The starting design was a 66-residue minibinder with three helices, modelled against a nuclear transport factor 2 family protein from Microbacteriaceae. All structures and outcomes described here were computed, not measured.

Target sequence: MVIGAPAKGGDQVEVALGFHRTLEAGDFDAFEALFTPDAVNELPFHSPVSPAEFVGAEAIAADYRKMISKRKDLQFTIHTVTTDADTNRVILEFSGRSIIGETGALYEQDYVGVFTIEGSQISRLRLYADPQRAAKALQPIR

Starting binder sequence: MKYKFDGTYNPEARAKEAIKILKEMVKNGDVDGEEYEAVVAVAYQYADEEEYEELEKVLDEVEKLR

In silico complex, binder last:
């Protein structure tokens, strides 16, 4: 994970950055613990063949475990950090880079994530990404 | 979309659902384009080793259509 200097409100930013940290580590128990039990992960640009949201920490973690199972050397780069204390939100612009399993394909994605923080956990994540890039990268080589 | 995933979302069943849809696509000759590509990506992304072997067989059939 590569980030610039954090702004004030660093406790909430550190909670949000747990998302990137635990996924890079492949630590899905820690990943699940980041979310409140009833958290929602919304996917506004979801592929038509995928759900628009995951509901509950357990469901979120189960999906991400499967979703990234083919990715090696997953690394995130944080480009901007914006906080809104009035709404307990952290807005991150970031990118991800990984090598797809046995194909060796490079998968690069750009994201905006809007993390709503409740105490020391994420209660809502609205994650924007490009489903076309994912679909093109996640093809077995033929 | 012409092809639809059914029922309550379950990541543990996702690859099986995607492969079922791909088999229907093969029967209908719908083996290119964005819908096909998206379904293949879901099948691959969520497949365990056994499901991946099944996916490979479906993709071999697609190559025969080309």
């Amino acid at each position: 994970m590569v980030i610039g200097a954090p702004a004030k409100g660093g406790d909430q930013v550190e909670v949000a950055l747990g998302f990137h940290r635990t996924l890079e580590a492949g630590d899905f128990d820690a990943f699940e613990a980041l979310f409140t039990p009833d958290a929602v992960n919304e996917l506004p640009f979801h592929s038509p063949v995928s759900p628009a949201e995951f509901v509950g920490a357990e469901a979120i973690a189960a999906d991400y475990r499967k979703m990234i199972s083919k990715r090696k050397d997953l690394q995130f780069t944080i480009h901007t950090v914006t906080t809104d204390a009035d709404t307990n939100r952290v807005i991150l612009e970031f990118s991800g880079r990984s090598i797809i399993g046995e194909t060796g394909a490079l998968y690069e994605q750009d994201y905006v994530g809007v993390f709503t923080i409740e105490g020391s956990q994420i209660s809502r994540l609205r994650l924007y990404a490009d489903p076309q890039r994912a679909a093109k990268a996640l093809q077995p080589i033929r | 979309m012409k092809y639809k995933f059914d029922g309550t979302y379950n990541p543990e069943a996702r690859a099986k659902e995607a492969i079922k849809i791909l088999k229907e696509m093969v029967k209908n000759g719908d083996v290119d384009g964005e819908e096909y590509e998206a379904v293949v990506a879901v099948a691959y992304q969520y497949a365990d080793e056994e499901e991946y072997e099944e996916l490979e067989k479906v993709l071999d059939e697609v190559e025969k259509l080309r």

The binder's second helix lay across the site, with Val40, Ala41, Tyr44 and Gln45 against the target's stretch from Ala135 to Pro140, and Tyr46 against the target helix bearing Asp63, Lys66 and Met67. On one side, the binder's opening loop and first helix reached the target's Pro48 to Pro51 loop and Asp63. On the other, its third helix met the target's Pro140 and Arg142. Each mutant was a variant of the binder, made from and compared with the baseline, the best design up to that point.

## Mutant 1: R14Q

Arg14, in the binder's first helix, hydrogen-bonded to the backbone of the target's Val49. Introducing R14Q gave no shift in predicted binding, and the baseline stayed. Gln14 instead rested on the target's Pro51 and hydrogen-bonded to its Asp63, so one polar contact may simply have replaced another.

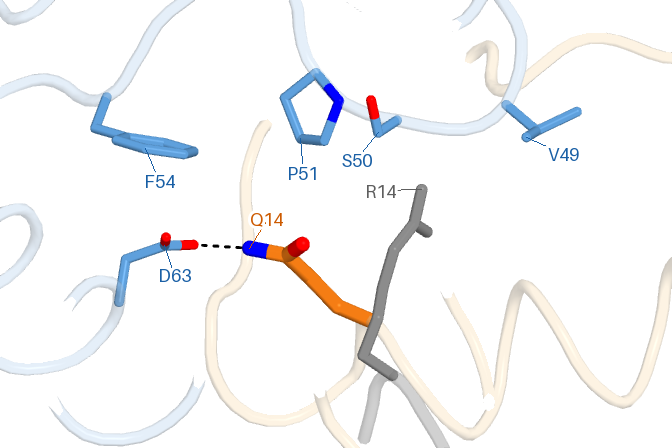
R14Q beside the target's Val49, Pro51 and Asp63, with the old side chain gray, the new one orange and target residues blue. Here and below, any dashes link polar atoms that lie close in one sampled model; the text counts only contacts that most of the models share.

## Mutant 2: Y9T

Tyr9, in the binder's opening loop, packed against the target's Pro51, Phe54 and Asp63, and hydrogen-bonded to that aspartate. In summary, Y9T was a predicted setback and was dropped. Thr9 only grazed the target's Asp63. Threonine retains a hydroxyl, but probably lacked the reach and broad aromatic face needed to cover this patch.

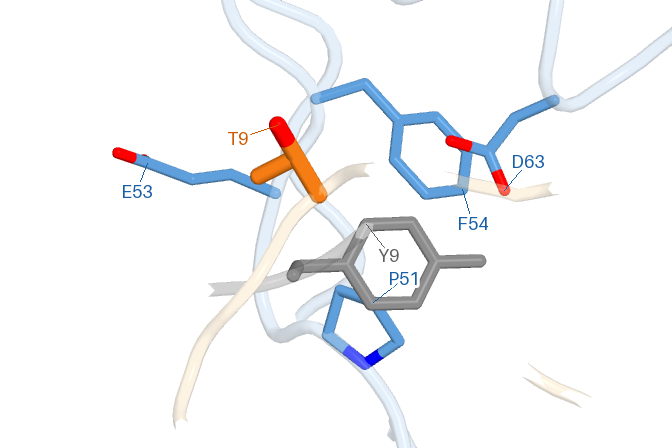
Y9T with the target's Pro51, Phe54 and Asp63.

## Mutant 3: Y44V

Tyr44, in the binder's second helix, lay against the target's Lys70, Ile100, Leu138 and Pro140, and its backbone hydrogen-bonded to that lysine. Carrying Y44V, the binder was expected to attach more firmly, and this became the baseline. Val44 kept the target's Leu138 and Pro140 and added Glu102, while giving up Lys70 and Ile100. The contacts alone did not explain the gain, though a compact side chain may have let the helix sit more comfortably.

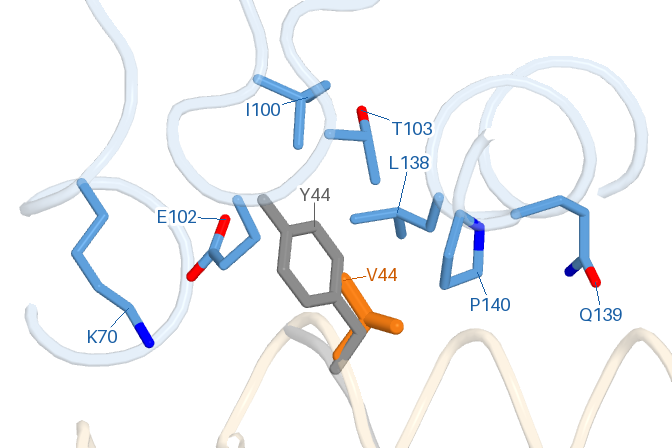
Y44V among the target's Lys70, Ile100, Glu102, Leu138 and Pro140.

## Mutant 4: T8K, A13G, E35F

The binder's Thr8 (opening loop), Ala13 (first helix) and Glu35 (second helix) had no lasting contact with the target. Introducing T8K, A13G and E35F improved predicted binding, and all three passed into the new baseline. Lys8 and Gly13 stayed clear of the target, whereas Phe35 settled on its Pro48 and Val49. An aromatic ring suits such a nonpolar loop, making this a plausible source of the gain, but no mutant separated the three mutations.

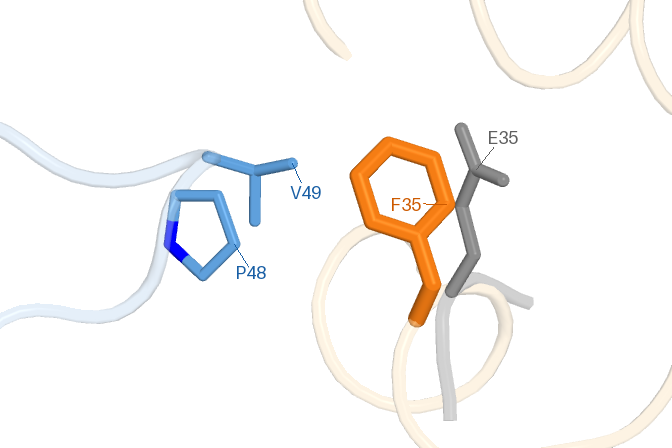
E35F with the target's Pro48 and Val49.

## Mutant 5: V40T

Val40, in the binder's second helix, rested on the target's Gln139. The prediction for V40T amounted to a setback, so valine stayed. Thr40 touched both Gln139 and Pro140 of the target, but the binder's Val44 lost the target's Leu138, and its Pro11 lost the target's Ala62 and Asp63. Threonine has nearly the shape of valine, so the cost may have come from placing a hydroxyl in the interface without a hydrogen-bond partner on the target.

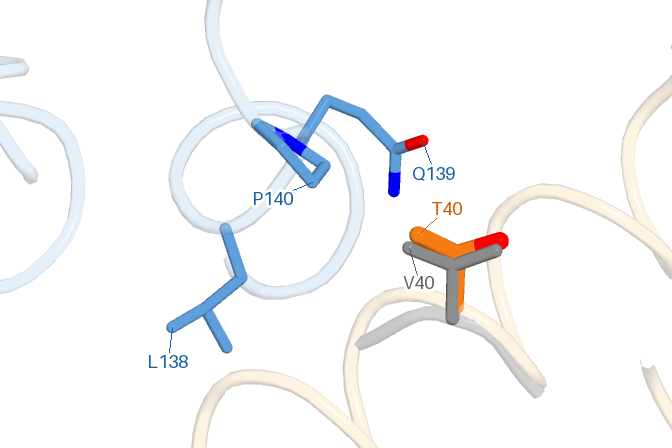
V40T beside the target's Leu138, Gln139 and Pro140.

## Mutant 6: F35W, Q45D, Y46E

In the binder's second helix, Phe35 covered the target's Pro48 and Val49, and Gln45 its Met67 and Leu138. The binder's Tyr46 hydrogen-bonded to the target's Asp63 and lay along its Lys66 and Met67. With F35W, Q45D and Y46E, the binder was predicted to attach far less firmly, and the set was discarded.

Trp35 kept the same partners. Asp45 formed a salt bridge with the target's Arg71 but approached the like charge of its Glu102. Glu46 paired with the target's Lys66 and gave up the Asp63 hydrogen bond. Neither acid touched the target's Met67. The new ion pairs may not have repaid the lost packing and added repulsion, although the individual effects were unresolved.

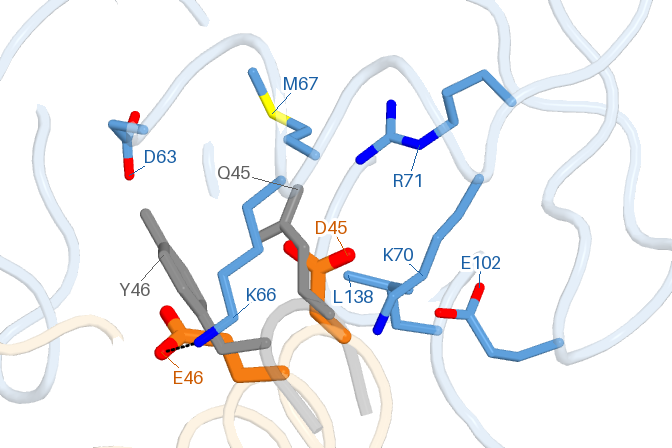
Q45D and Y46E among the target's Asp63, Lys66, Met67, Arg71 and Glu102.

## Mutant 7: E12I, Q45D, D60E

The binder's Glu12 (first helix) and Asp60 (third helix) formed salt bridges with the target's Lys66 and Arg142, respectively, while its Gln45 touched the target's Met67 and Leu138. Introducing E12I, Q45D and D60E brought a decline in predicted binding, and none was kept. Asp45 preserved its packing and paired with the target's Arg71, but Ile12 and Glu60 barely reached their former partners. Losing those salt bridges may have outweighed the new one.

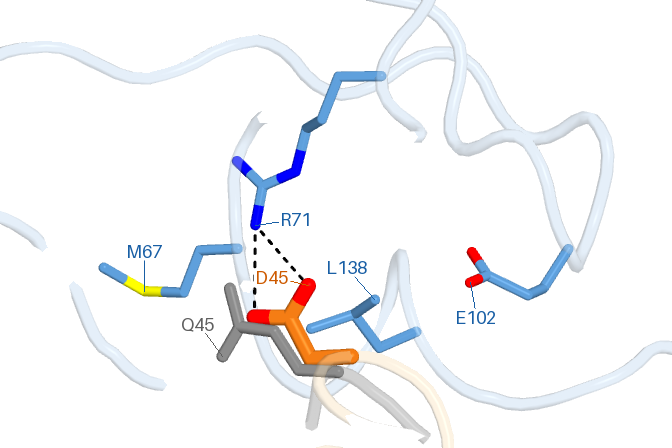
Q45D with the target's Met67, Arg71, Glu102 and Leu138.

## Mutant 8: A47Y

Ala47, in the loop after the binder's second helix, hydrogen-bonded through its backbone to the target's Lys70. In summary, A47Y was a large predicted setback and was dropped. Tyr47 kept that bond, packed against the target's Lys70 and Glu102, and hydrogen-bonded to the glutamate. Farther away, the binder's Pro11 lost the target's Ala62 and Asp63, and its Arg14 left the target's Pro51. The bulky ring may have shifted the binder, so that local gains came at a cost elsewhere.

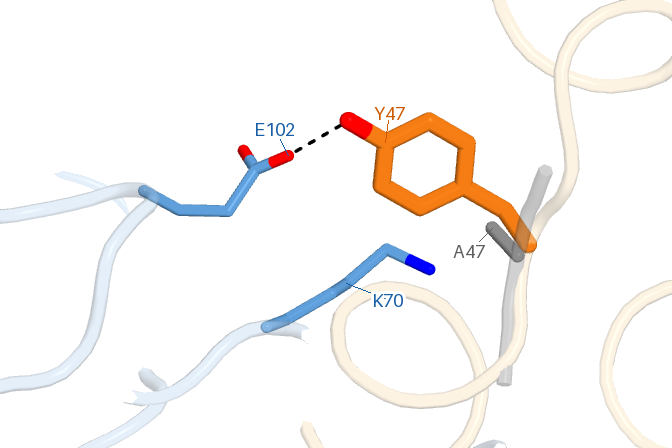
A47Y beside the target's Lys70 and Glu102.

## Mutant 9: Q45N

The binder's Gln45 lay against the target's Met67 and Leu138. Carrying Q45N, the binder was expected to attach about as firmly, and the baseline stood. Asn45 touched the same residues, suggesting that a neutral amide could be shortened here at little cost.

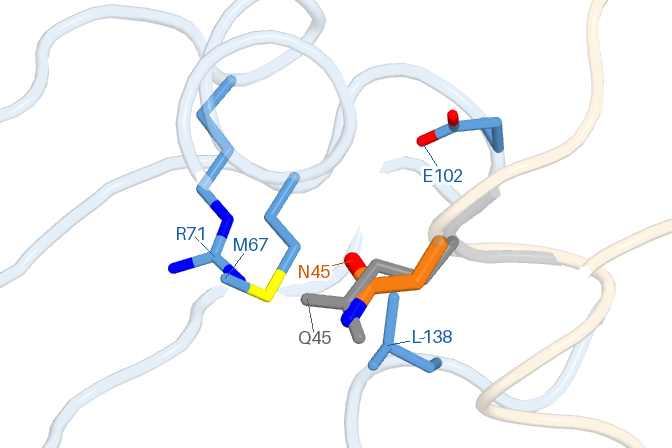
Q45N with the target's Met67, Arg71, Glu102 and Leu138.

## Mutant 10: A41V, E56Y, D60E

Ala41, in the binder's second helix, sat against the target's Ala135 and Leu138. In the third helix, Glu56 only brushed the target's Arg142, while Asp60 formed a salt bridge with it. Introducing A41V, E56Y and D60E produced a steep decline in predicted binding, so the baseline was retained.

Val41 kept alanine's partners, Tyr56 remained marginal, and Glu60 made no stable contact. The binder's Glu34, Phe35 and Glu37 also lost the target's Gln132, Pro48 and Lys136, respectively. Extra bulk at position 41 may have displaced the helix, but the missing Asp60 salt bridge could also have contributed.

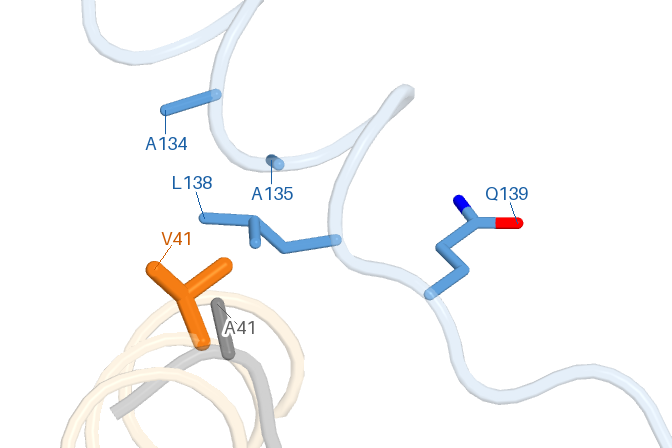
A41V beside the target's Ala134, Ala135 and Leu138.

## Mutant 11: F5L, V40L, Q45M

Phe5, in the binder's opening loop, touched the target's Val49. The binder's Val40 met the target's Gln139, and its Gln45 the target's Met67 and Leu138. Taken together, F5L, V40L and Q45M were a major predicted setback and were not carried forward.

Leu5 stayed on the target's Val49, but Leu40 moved to its Ala135 and Leu138, and Met45 to its Tyr107 and Ala134. The binder's Glu34, Phe35 and Glu37 again lost contacts, and its Glu49 neared the target's like-charged Glu102. These changes suggested a repositioned helix, without identifying the mutation responsible.

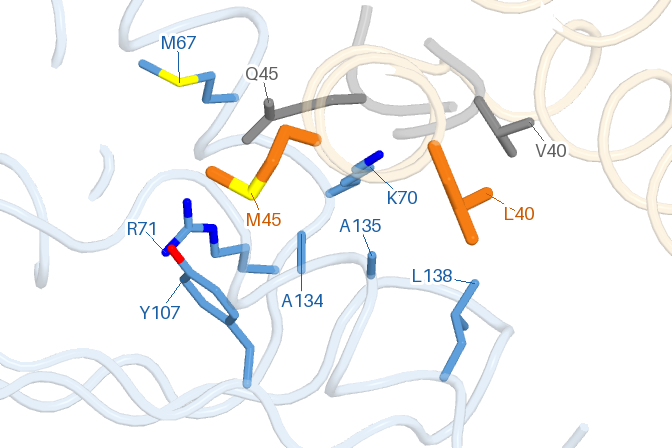
Q45M and V40L among the target's Met67, Tyr107, Ala134, Ala135 and Leu138.

## Mutant 12: R14L, F35Y, Q45Y

In the baseline, the binder's Arg14 rested on the target's Pro51 and paired with its Asp63. The binder's Phe35 covered the target's Pro48 and Val49, and its Gln45 the target's Met67 and Leu138. Carrying R14L, F35Y and Q45Y, the binder was predicted to attach much less firmly, and all three were dropped.

Leu14 could not keep the salt bridge, and Tyr35 lost the target's Pro48. Tyr45 held its packing and added a backbone hydrogen bond to the target's Lys70. Either loss, or the larger ring at position 45, might have mattered.

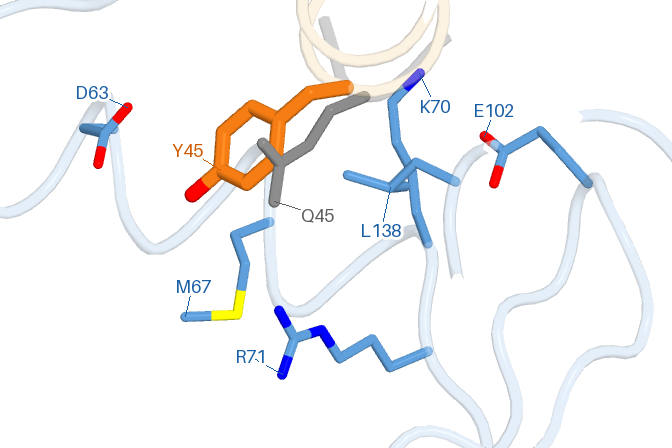
Q45Y with the target's Met67, Lys70, Arg71 and Leu138.

## Mutant 13: E12R

The binder's Glu12 formed a salt bridge with the target's Lys66. Introducing E12R lowered predicted binding, so glutamate stayed. Arg12 found no lasting partner, and the binder's Val44 lost the target's Leu138. Reversing the charge probably removed a useful attraction, consistent with the decline in the mutant containing E12I.

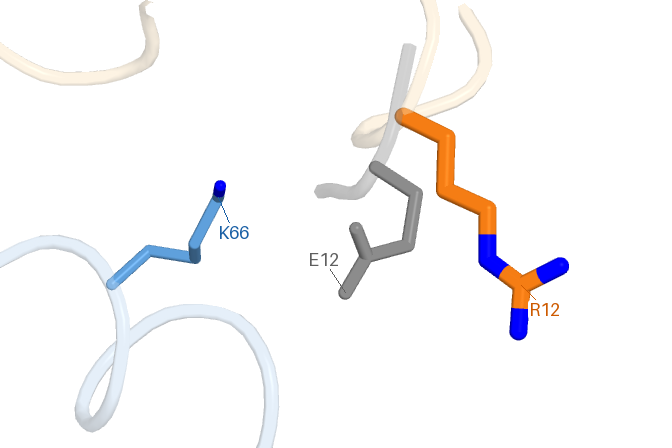
E12R beside the target's Lys66.

## Mutant 14: E37M

Glu37, in the binder's second helix, formed a salt bridge with the target's Lys136, and met its Gln139 through packing and a backbone hydrogen bond. In summary, E37M was a neutral change in the prediction and was not adopted. Met37 kept the contacts with the target's Gln139 and lay along its Lys136. Packing against the lysine's hydrocarbon stem may have compensated for the lost ion pair.

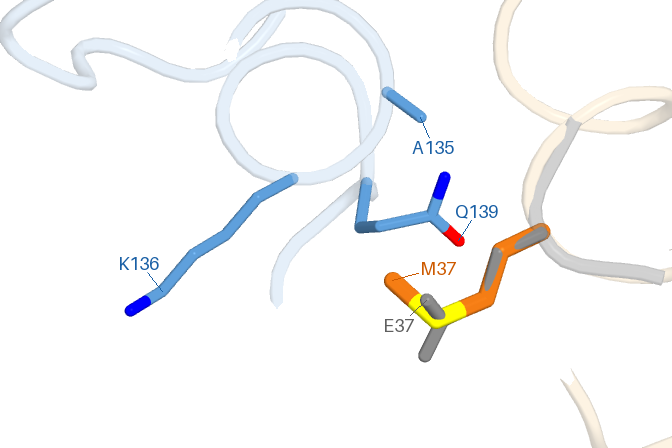
E37M with the target's Ala135, Lys136 and Gln139.

## Mutant 15: E56D

The binder's Glu56 made only glancing contact with the target's Arg142. With E56D, the binder was expected to attach with about equal firmness, leaving the baseline unchanged. Asp56 gained a salt bridge and a backbone hydrogen bond with that arginine. Since the binder's Asp60 already paired with it, another acid may have had little to add.

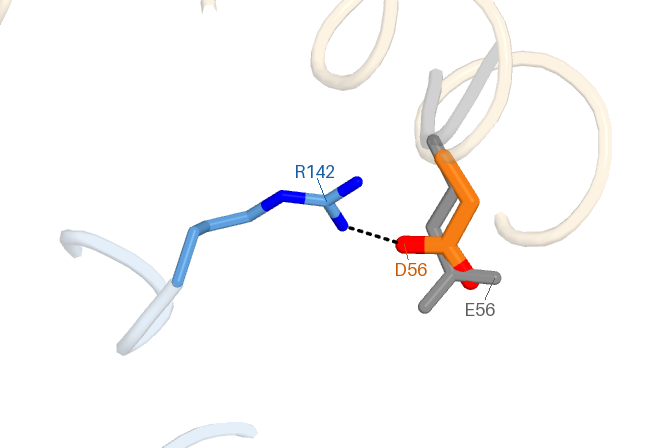
E56D beside the target's Arg142.

## Mutant 16: E63D

The binder's Glu63, in its third helix, packed against the target's Arg142. Introducing E63D left predicted binding essentially unchanged, and it was not adopted. The new aspartate formed a salt bridge in place of that packing, apparently an even exchange.

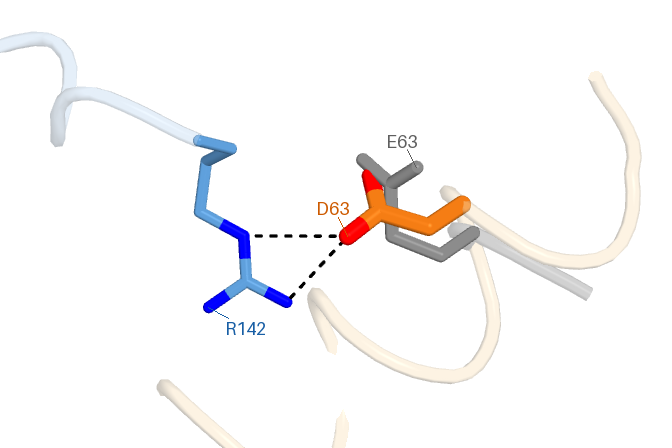
The binder's E63D beside the target's Arg142.

## The resulting design

The best design was the fourth mutant, which combined Y44V with T8K, A13G and E35F. It was predicted to bind far better than the starting design, with a confidently modelled interface.

Final binder sequence: MKYKFDGKYNPEGRAKEAIKILKEMVKNGDVDGEFYEAVVAVAVQYADEEEYEELEKVLDEVEKLR

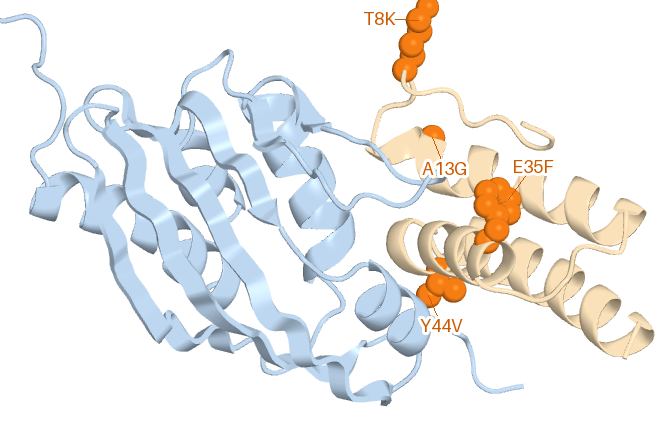
The whole final complex, with the target pale blue, the binder pale orange and side chains that differ from the start as orange spheres.

## What this target wanted

The predictions favored a closely fitted second helix with compact side chains: the binder's Val40, Ala41 and Val44 against the target's Ala135, Leu138, Gln139 and Pro140. Binder position 45 accepted either glutamine or asparagine beside the target's Met67 and Leu138. Phe35, on the target's Pro48 and Val49, and Tyr46, along its Asp63, Lys66 and Met67, supplied the binder's aromatic contacts, though neither was tested alone. At binder position 9, tyrosine was preferred to threonine in the starting design.

Around this core, the predictions favored Glu12 on the binder opposite the target's Lys66 and, less certainly, Asp60 opposite its Arg142. The binder tolerated glutamine at 14, methionine at 37 and aspartate at 56 or 63 without clear gain. The predictions argued against threonine at binder position 40, arginine at 12 and a bulky ring at 47. Larger side chains at binder positions 40, 41 and 45, and acids at 45 and 46, also warranted caution, although they fared poorly only in combinations.